Q: The target is the mitochondrial ATP synthase subunit delta of Schizosaccharomyces pombe.

Target sequence: AQAVQKNEKLVLSMALPYQTIYEKVPVTQVDIPAEDGEMGILKDHVPMIQCLKPGVISVTDESSNKSKYFISGGFAVQQPSNELSITVPEAYKLEDFSSSVANQLLEKHKAEMNSSDEGVAAEAAVRVSVLESLVRALK

Starting minibinder: MTEEEKKERVKKFLERARKEMDEIIKAGDPVAMRLHLINVAALLSVYLLKGFMSKKDFNKEIKKFKKTSKKFSKKMKKIRKKLKKRYGL

Backbone model:
Amino acid sequence: AQAVQKNEKLVLSMALPYQTIYEKVPVTQVDIPAEDGEMGILKDHVPMIQCLKPGVISVTDESSNKSKYFISGGFAVQQPSNELSITVPEAYKLEDFSSSVANQLLEKHKAEMNSSDEGVAAEAAVRVSVLESLVRALK
Amino acid sequence: MTEEEKKERVKKFLERARKEMDEIIKAGDPVAMRLHLINVAALLSVYLLKGFMSKKDFNKEIKKFKKTSKKFSKKMKKIRKKLKKRYGL
């Protein structure tokens, strides 16, 4: 097999379908909400593909500043080249949310779980799961 | 579930999600809008993974919701500017 060109630093690319948040940016660490549990990705992490659940992505830049994003889910691919690629359907900075509004919506959707409409109840269960994750992250 | 039932389930979800979005726009609540988009994206991802909708339709619907959200955000920014000029807020 051909040797893969390896970056000396962890290089992050993170995108939504219509927006790029990071484009090949050197970073120190990225923490992801993998389906199997939260994990931190550093330089020289083994190659992997991870399914991401709703939760927080934390990006630590080379100045030790942390940026936190709440995501609706997604995928992360770490390549042997030290290139980490993250694709998510939706993301916002964690600071763009309010615990008050999140809890308000959580209570609304909890009530909808009791709906006789199977579709509404099933949808509410997903919304509650996402909102509980967000409320936990905002604590 | 039949293929027709799957399509009807997604159609009804989209109708409810659009109606809820309209209510958020009327209320002028940007935080509620961001939360709505997170939930819609999560739910559309579930429908995609379960085979209830195609990847093409998934991308199309995500784009529609984001476009409406961007229009809302621009409107809210203009309103804040107007209030600041008129009332010093």
């Amino acid at each position: 097999a051909q040797a893969v060109q390896k970056n000396e630093k962890l290089v992050l690319s993170m995108a939504l379908p219509y927006q790029t948040i990071y484009e090949k940016v050197p970073v120190t660490q990225v923490d992801i909400p993998a389906e199997d549990g939260e994990m931190g990705i550093l330089k020289d992490h083994v190659p992997m593909i991870q399914c991401l659940k709703p939760g927080v992505i934390s990006v630590t830049d080379e100045s030790s500043n942390k940026s936190k994003y709440f995501i609706s889910g997604g995928f992360a691919v770490q390549q042997p080249s030290n290139e980490l690629s993250i694709t998510v359907p939706e993301a916002y900075k964690l600071e763009d949310f309010s615990s008050s509004v999140a809890n308000q919506l959580l209570e609304k959707h909890k009530a909808e779980m009791n709906s006789s409409d199977e579709g509404v109840a099933a949808e509410a269960a997903v919304r509650v799961s996402v909102l509980e994750s967000l409320v936990r992250a905002l604590k | 579930m039949t293929e027709e039932e799957k399509k009807e389930r997604v159609k009804k979800f989209l109708e409810r999600a659009r109606k809820e979005m309209d209510e958020i726009i009327k209320a002028g609540d940007p935080v509620a809008m961001r939360l709505h988009l997170i939930n819609v994206a999560a739910l559309l991802s579930v429908y995609l993974l379960k085979g209830f909708m195609s990847k093409k339709d998934f991308n199309k619907e995500i784009k529609k919701f984001k476009k409406t959200s961007k229009k809302f955000s621009k409107k809210m920014k203009k309103i804040r500017k107007k209030l600041k000029k008129r009332y010093g807020l």

A: All structures and binding effects discussed here are computed predictions, not laboratory measurements.

Q: Should I expect R34K, L35W and H36Y in the binder to leave binding intact, or change it?

A: Change it, much for the worse, by prediction. In the starting design, our reference, R34 on helix 2 lies against target Y92 and F97 and hydrogen-bonds to the D96 backbone. L35 fills a hydrophobic patch, while H36 only grazes target R127. The variant has no reliable pose, so no single substitution can be blamed.

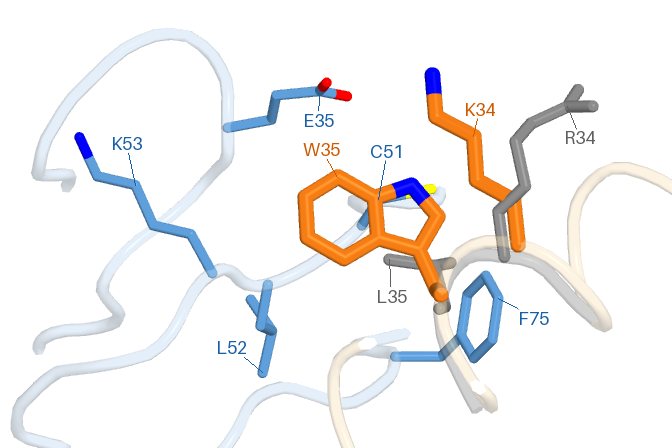
L35W and R34K near target E35, L52 and F75, with the old binder overlaid on the new pose, old side chains gray, new ones orange and target residues blue. The close-ups each come from a single predicted structure, whose polar contacts are dashed; some don't hold up in repeat predictions, and the text doesn't count them.

Q: Does the R9E, L43V, N59K variant bind less or more avidly than the reference?

A: Far less avidly, as modelled. Binder position 9 lets go of target G119. The shorter V43 keeps target V126 but loses E123 and R127. K59 gains a backbone hydrogen bond to target Y18, apparently too little compensation.

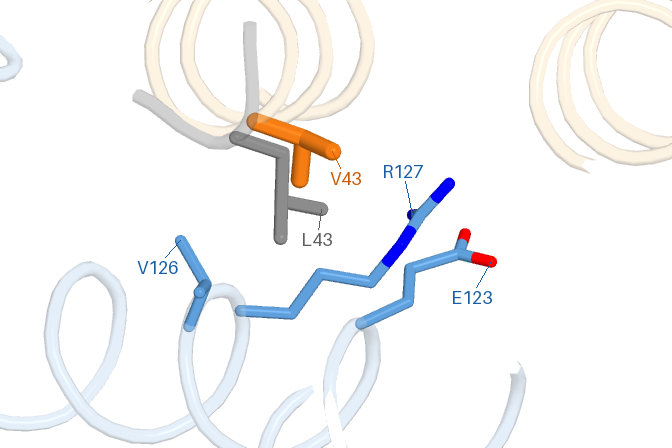
L43V beside target E123, V126 and R127.

Q: Which direction does affinity move with R16K, L37V and N39L?

A: Downward, in the prediction. K16 lacks arginine's salt bridge to target E123, and V37 no longer reaches target Y92. These losses may outweigh the new hydrophobic contacts of L39 with target V130 and L131.

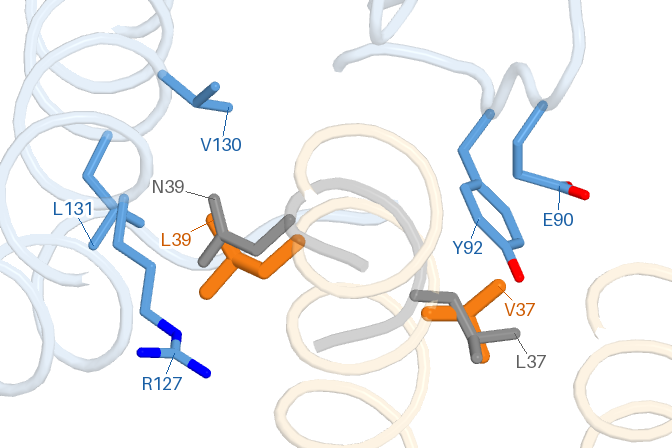
N39L and L37V with target E90, Y92, R127, V130 and L131.

Q: Is the R34Y, N39W, L43V variant predicted to bind more strongly?

A: No, it appears comparable, so the reference stays. Y34 keeps arginine's neighbours but not its hydrogen bond, and V43 loses target R127. The large W39 adds contact with target V126 and a hydrogen bond to the E123 backbone, possibly balancing those losses.

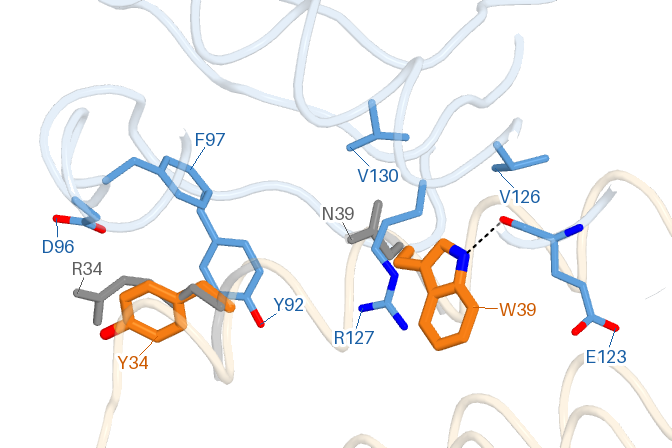
R34Y and N39W with target Y92, D96, F97, E123, V126 and R127.

Q: Is the I62V variant expected to keep, gain or lose binding?

A: Likely to lose binding. I62, on binder helix 3, rests against target Y18. Valine, one carbon smaller, loses that ring and only brushes target P17 and P89, suggesting that reach matters here.

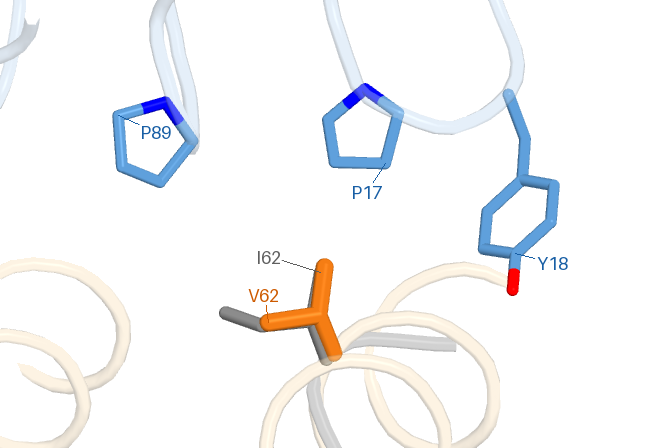
I62V near target P17, Y18 and P89.

Q: What verdict would you give R34Y alone?

A: Very unfavourable; predicted binding falls steeply. Tyrosine still meets target Y92, D96 and F97, but the hydrogen bond to the D96 backbone is gone, a plausible cause. This suggests that N39W, L43V or both compensate in the earlier combination.

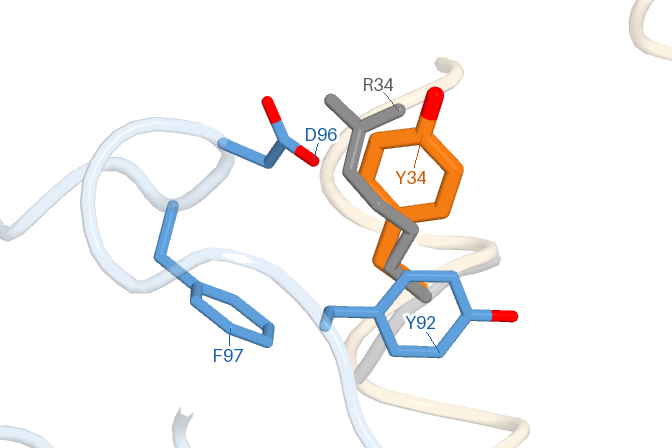
R34Y against target Y92, D96 and F97.

Q: Should I expect A41Y, I62N and K66M to leave binding intact?

A: Expect a large change for the worse. Y41 adds contact with target S72, but N62 leaves target Y18, and the uncharged M66 cannot keep lysine's salt bridge to target E90. The loss at 62 echoes I62V, though its share here is unknown.

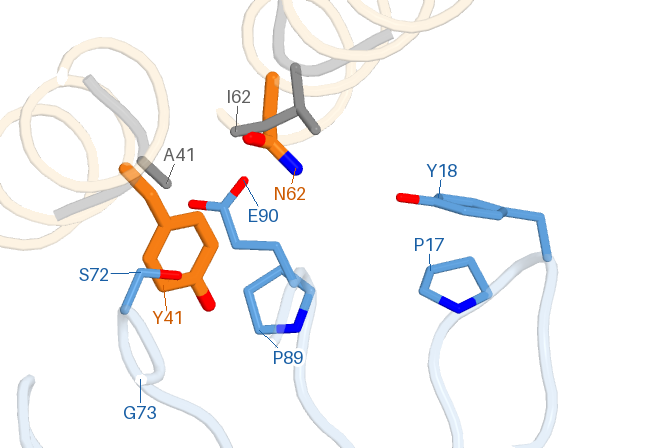
A41Y and I62N with target Y18, S72, P89 and E90.

Q: Would the L37Y variant bind less or more avidly?

A: Much less avidly, by prediction. Tyrosine keeps leucine's contacts with target E90 and Y92 and even hydrogen-bonds to E90. However, binder R34, L35 and I38 lose target F97, L134 and S72 respectively, so the bulky ring may unseat helix 2.

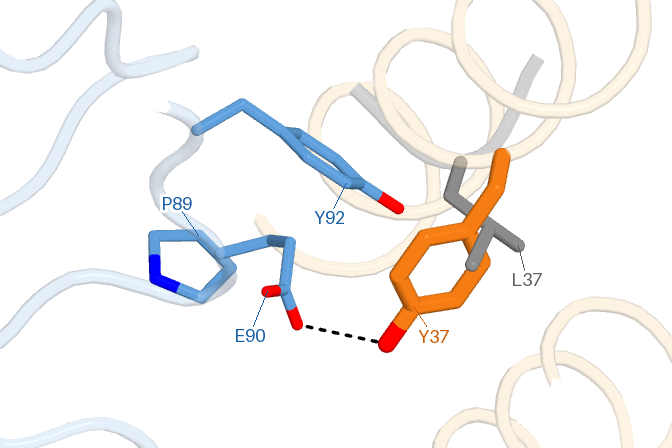
L37Y beside target P89, E90 and Y92.

Q: Which way does affinity move with L37V, N59L and S73L?

A: Slightly upward, as computed, and this variant becomes the reference. V37 retains target E90 and Y92. On helix 3, two polar residues without steady contacts become leucines: L59 settles against target P17 and Y18, while L73 skims target Y92. Covering those rings may account for the gain.

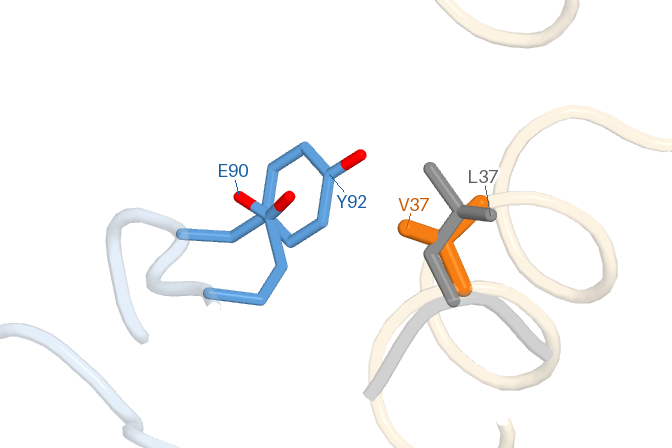
L37V beside target E90 and Y92.

Q: Is the L43N variant predicted to bind more strongly than this new reference?

A: No, it appears comparable and is not kept. Asparagine gives up target V126 but hydrogen-bonds to R127 and the E123 backbone. Polar bonds seem able to replace hydrophobic contact at this partly charged site.

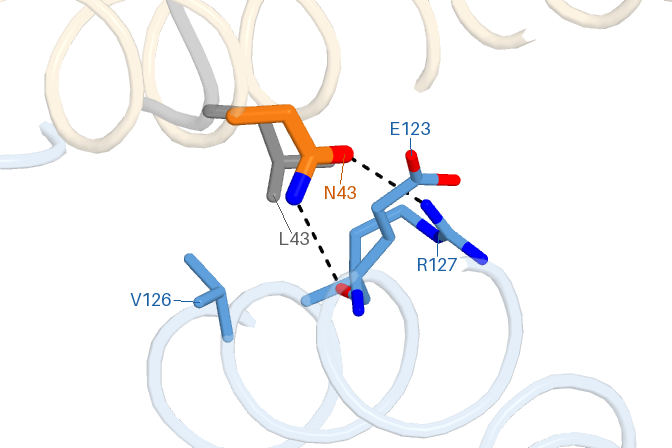
L43N among target E123, V126 and R127.

Q: Should the F13R, R34E, V37M variant keep, gain or lose binding?

A: It is predicted to lose a great deal. In the reference, F13 touches target E123, R34 bonds to target D96, and V37 meets target E90 and Y92. Glutamate near D96 could be repelled, but without a dependable pose that remains conjecture.

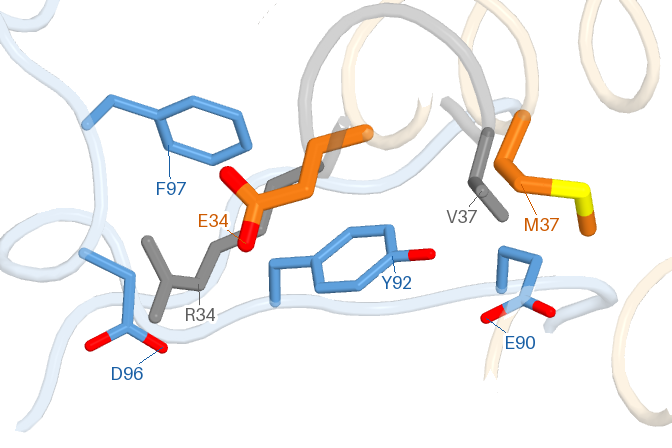
R34E and V37M with target E90, Y92, D96 and F97.

Q: What is your verdict on the reversion L73S?

A: Neutral; predicted binding is flat, and L73 stays. Serine drops leucine's faint contact with target Y92. The earlier slight gain therefore probably comes from L37V, N59L or both.

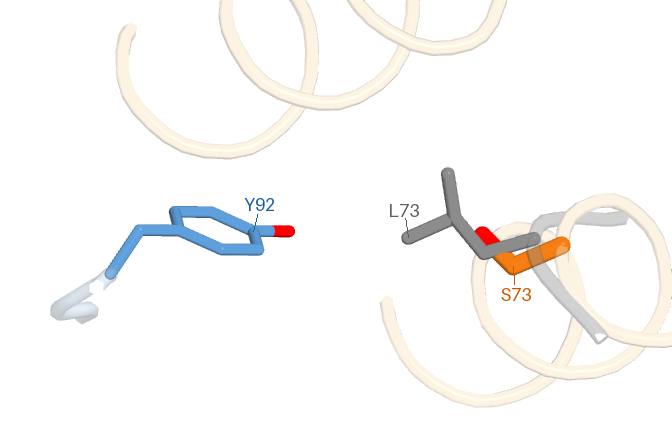
L73S near target Y92.

Q: Should I expect L43R to leave binding intact, or change it?

A: Change it, with a large predicted loss. Leucine fits against target E123, V126 and R127, whereas the variant cannot be placed with confidence. Since asparagine is tolerated, the trouble is probably arginine's length, or its positive charge beside R127, more than polarity itself.

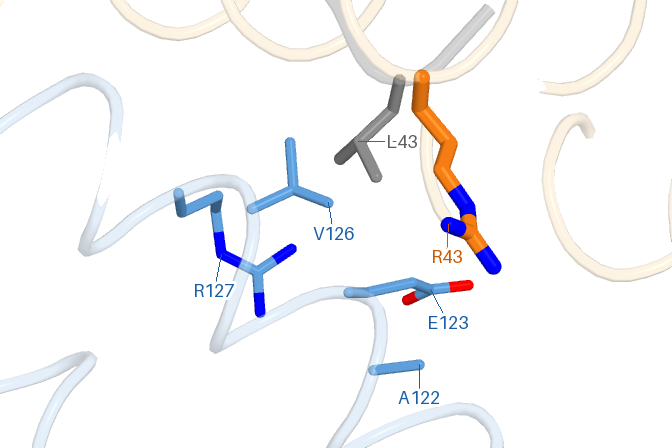
L43R with target A122, E123, V126 and R127.

Q: Does the A42V, L43I, L49K variant bind less or more avidly?

A: More avidly, as modelled, and it becomes the reference. Where A42 hardly reaches target S72, V126 and V130, V42 sits against all three and P54. I43 keeps leucine's partners, and position 49, previously free, now grazes target E35. Better filling at 42 is a plausible explanation, though no variant isolates it.

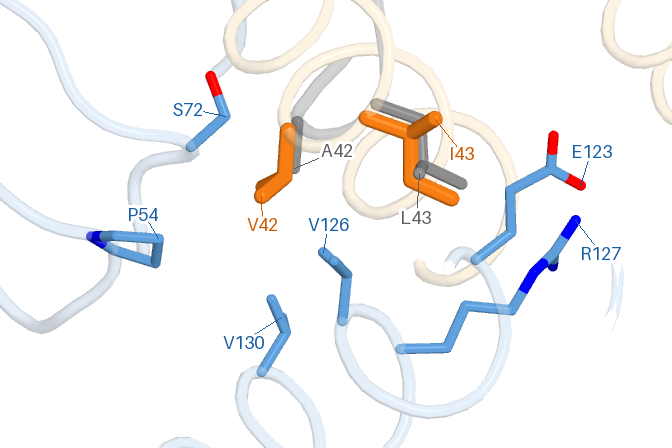
L43I and A42V with target P54, S72, E123, V126, R127 and V130.

Q: Where does affinity go with L59W?

A: Nowhere; the prediction stays put, and L59 remains. Tryptophan keeps target P17 and adds P89, while binder V31 loses target F97. The larger side chain brings no evident net benefit.

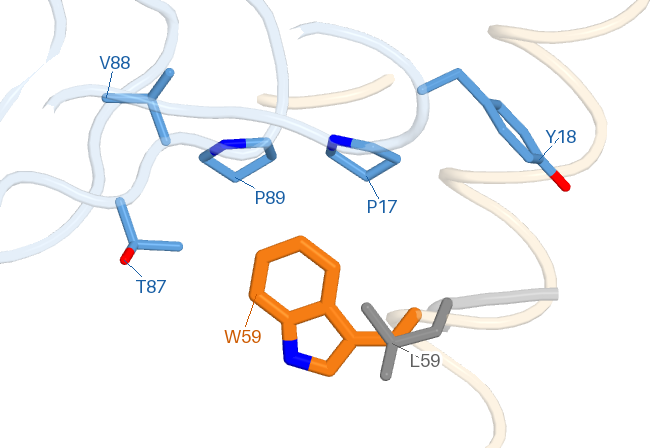
L59W near target P17, Y18 and P89.

Q: Is the F13R, R34H, A41H variant predicted to bind more strongly?

A: No, it appears to bind far more weakly. It replaces F13 at target E123, R34 at target D96, and the small A41 close to target S72, P89 and E90. No trustworthy pose emerges, so contacts cannot explain the result.

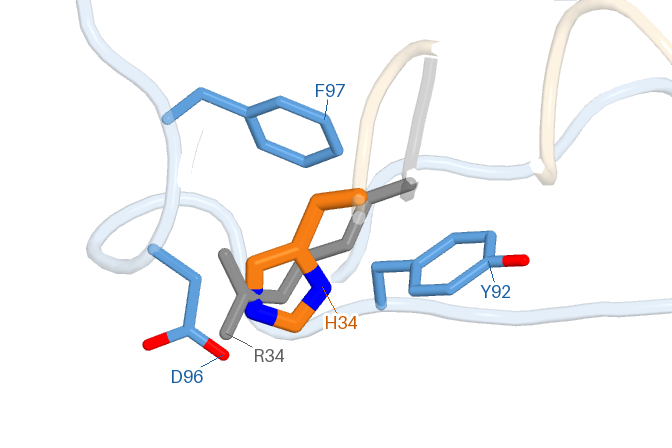
R34H with target Y92, D96 and F97.

Q: What verdict would you give L35I?

A: Mildly favourable; predicted binding rises slightly, and the substitution is kept. Both isomers touch target F97, V101, A102, L105, L131 and L134, so the contacts do not account for the difference.

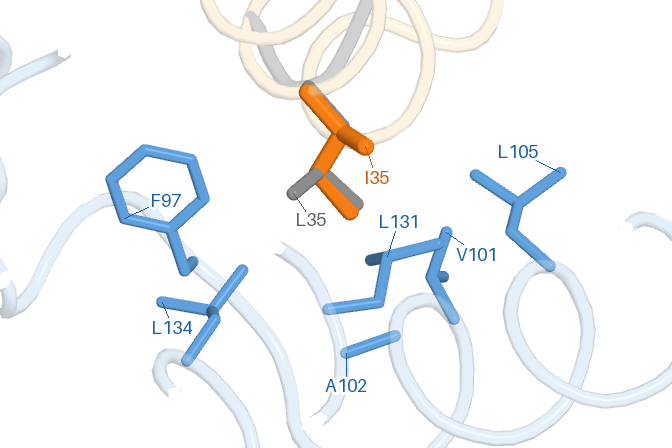
L35I against target F97, V101, A102, L105, L131 and L134.

Q: Which design is best overall?

A: The one carrying L35I, L37V, A42V, L43I, L49K, N59L and S73L. It is predicted to bind far better than the start, with a confidently modelled interface.

Its sequence: MTEEEKKERVKKFLERARKEMDEIIKAGDPVAMRIHVINVAVILSVYLKKGFMSKKDFLKEIKKFKKTSKKFLKKMKKIRKKLKKRYGL

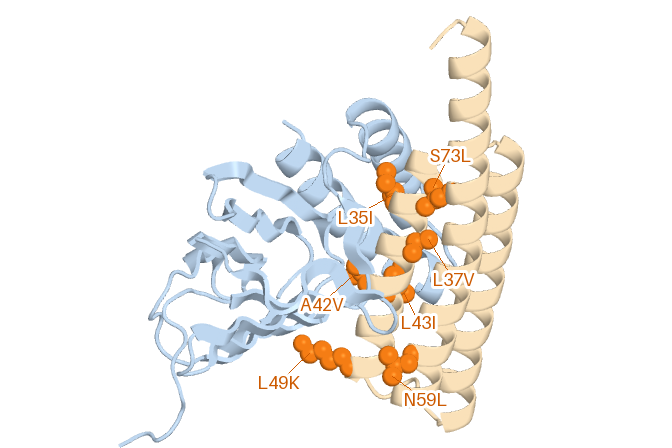
The whole final complex, with the target pale blue, the binder pale orange and side chains that differ from the start as orange spheres.

Q: What does this target want from a binder?

A: The predictions favour compact hydrophobic side chains along binder helix 2: V31 and I35 on the patch around target F97 and V101, V37 and I38 against target E90 and Y92, and V42 and I43 around target V126. Position 43 also accepts asparagine. At 34 they favour arginine, which bonds to the target's D96 backbone.

Around that core, the modelled salt bridges join binder R9 to target E118, R16 to E123, E20 to K108 and R127, and K66 to E90. Hydrophobic residues with enough reach at binder 59 and 62 seem to suit the target's P17 and Y18 loop.

The predictions argue against tyrosine at 37, arginine at 43, valine at 62 and an uncompensated tyrosine at 34. An added hydrogen bond or ring contact may be worth little if neighbouring residues lose their hold.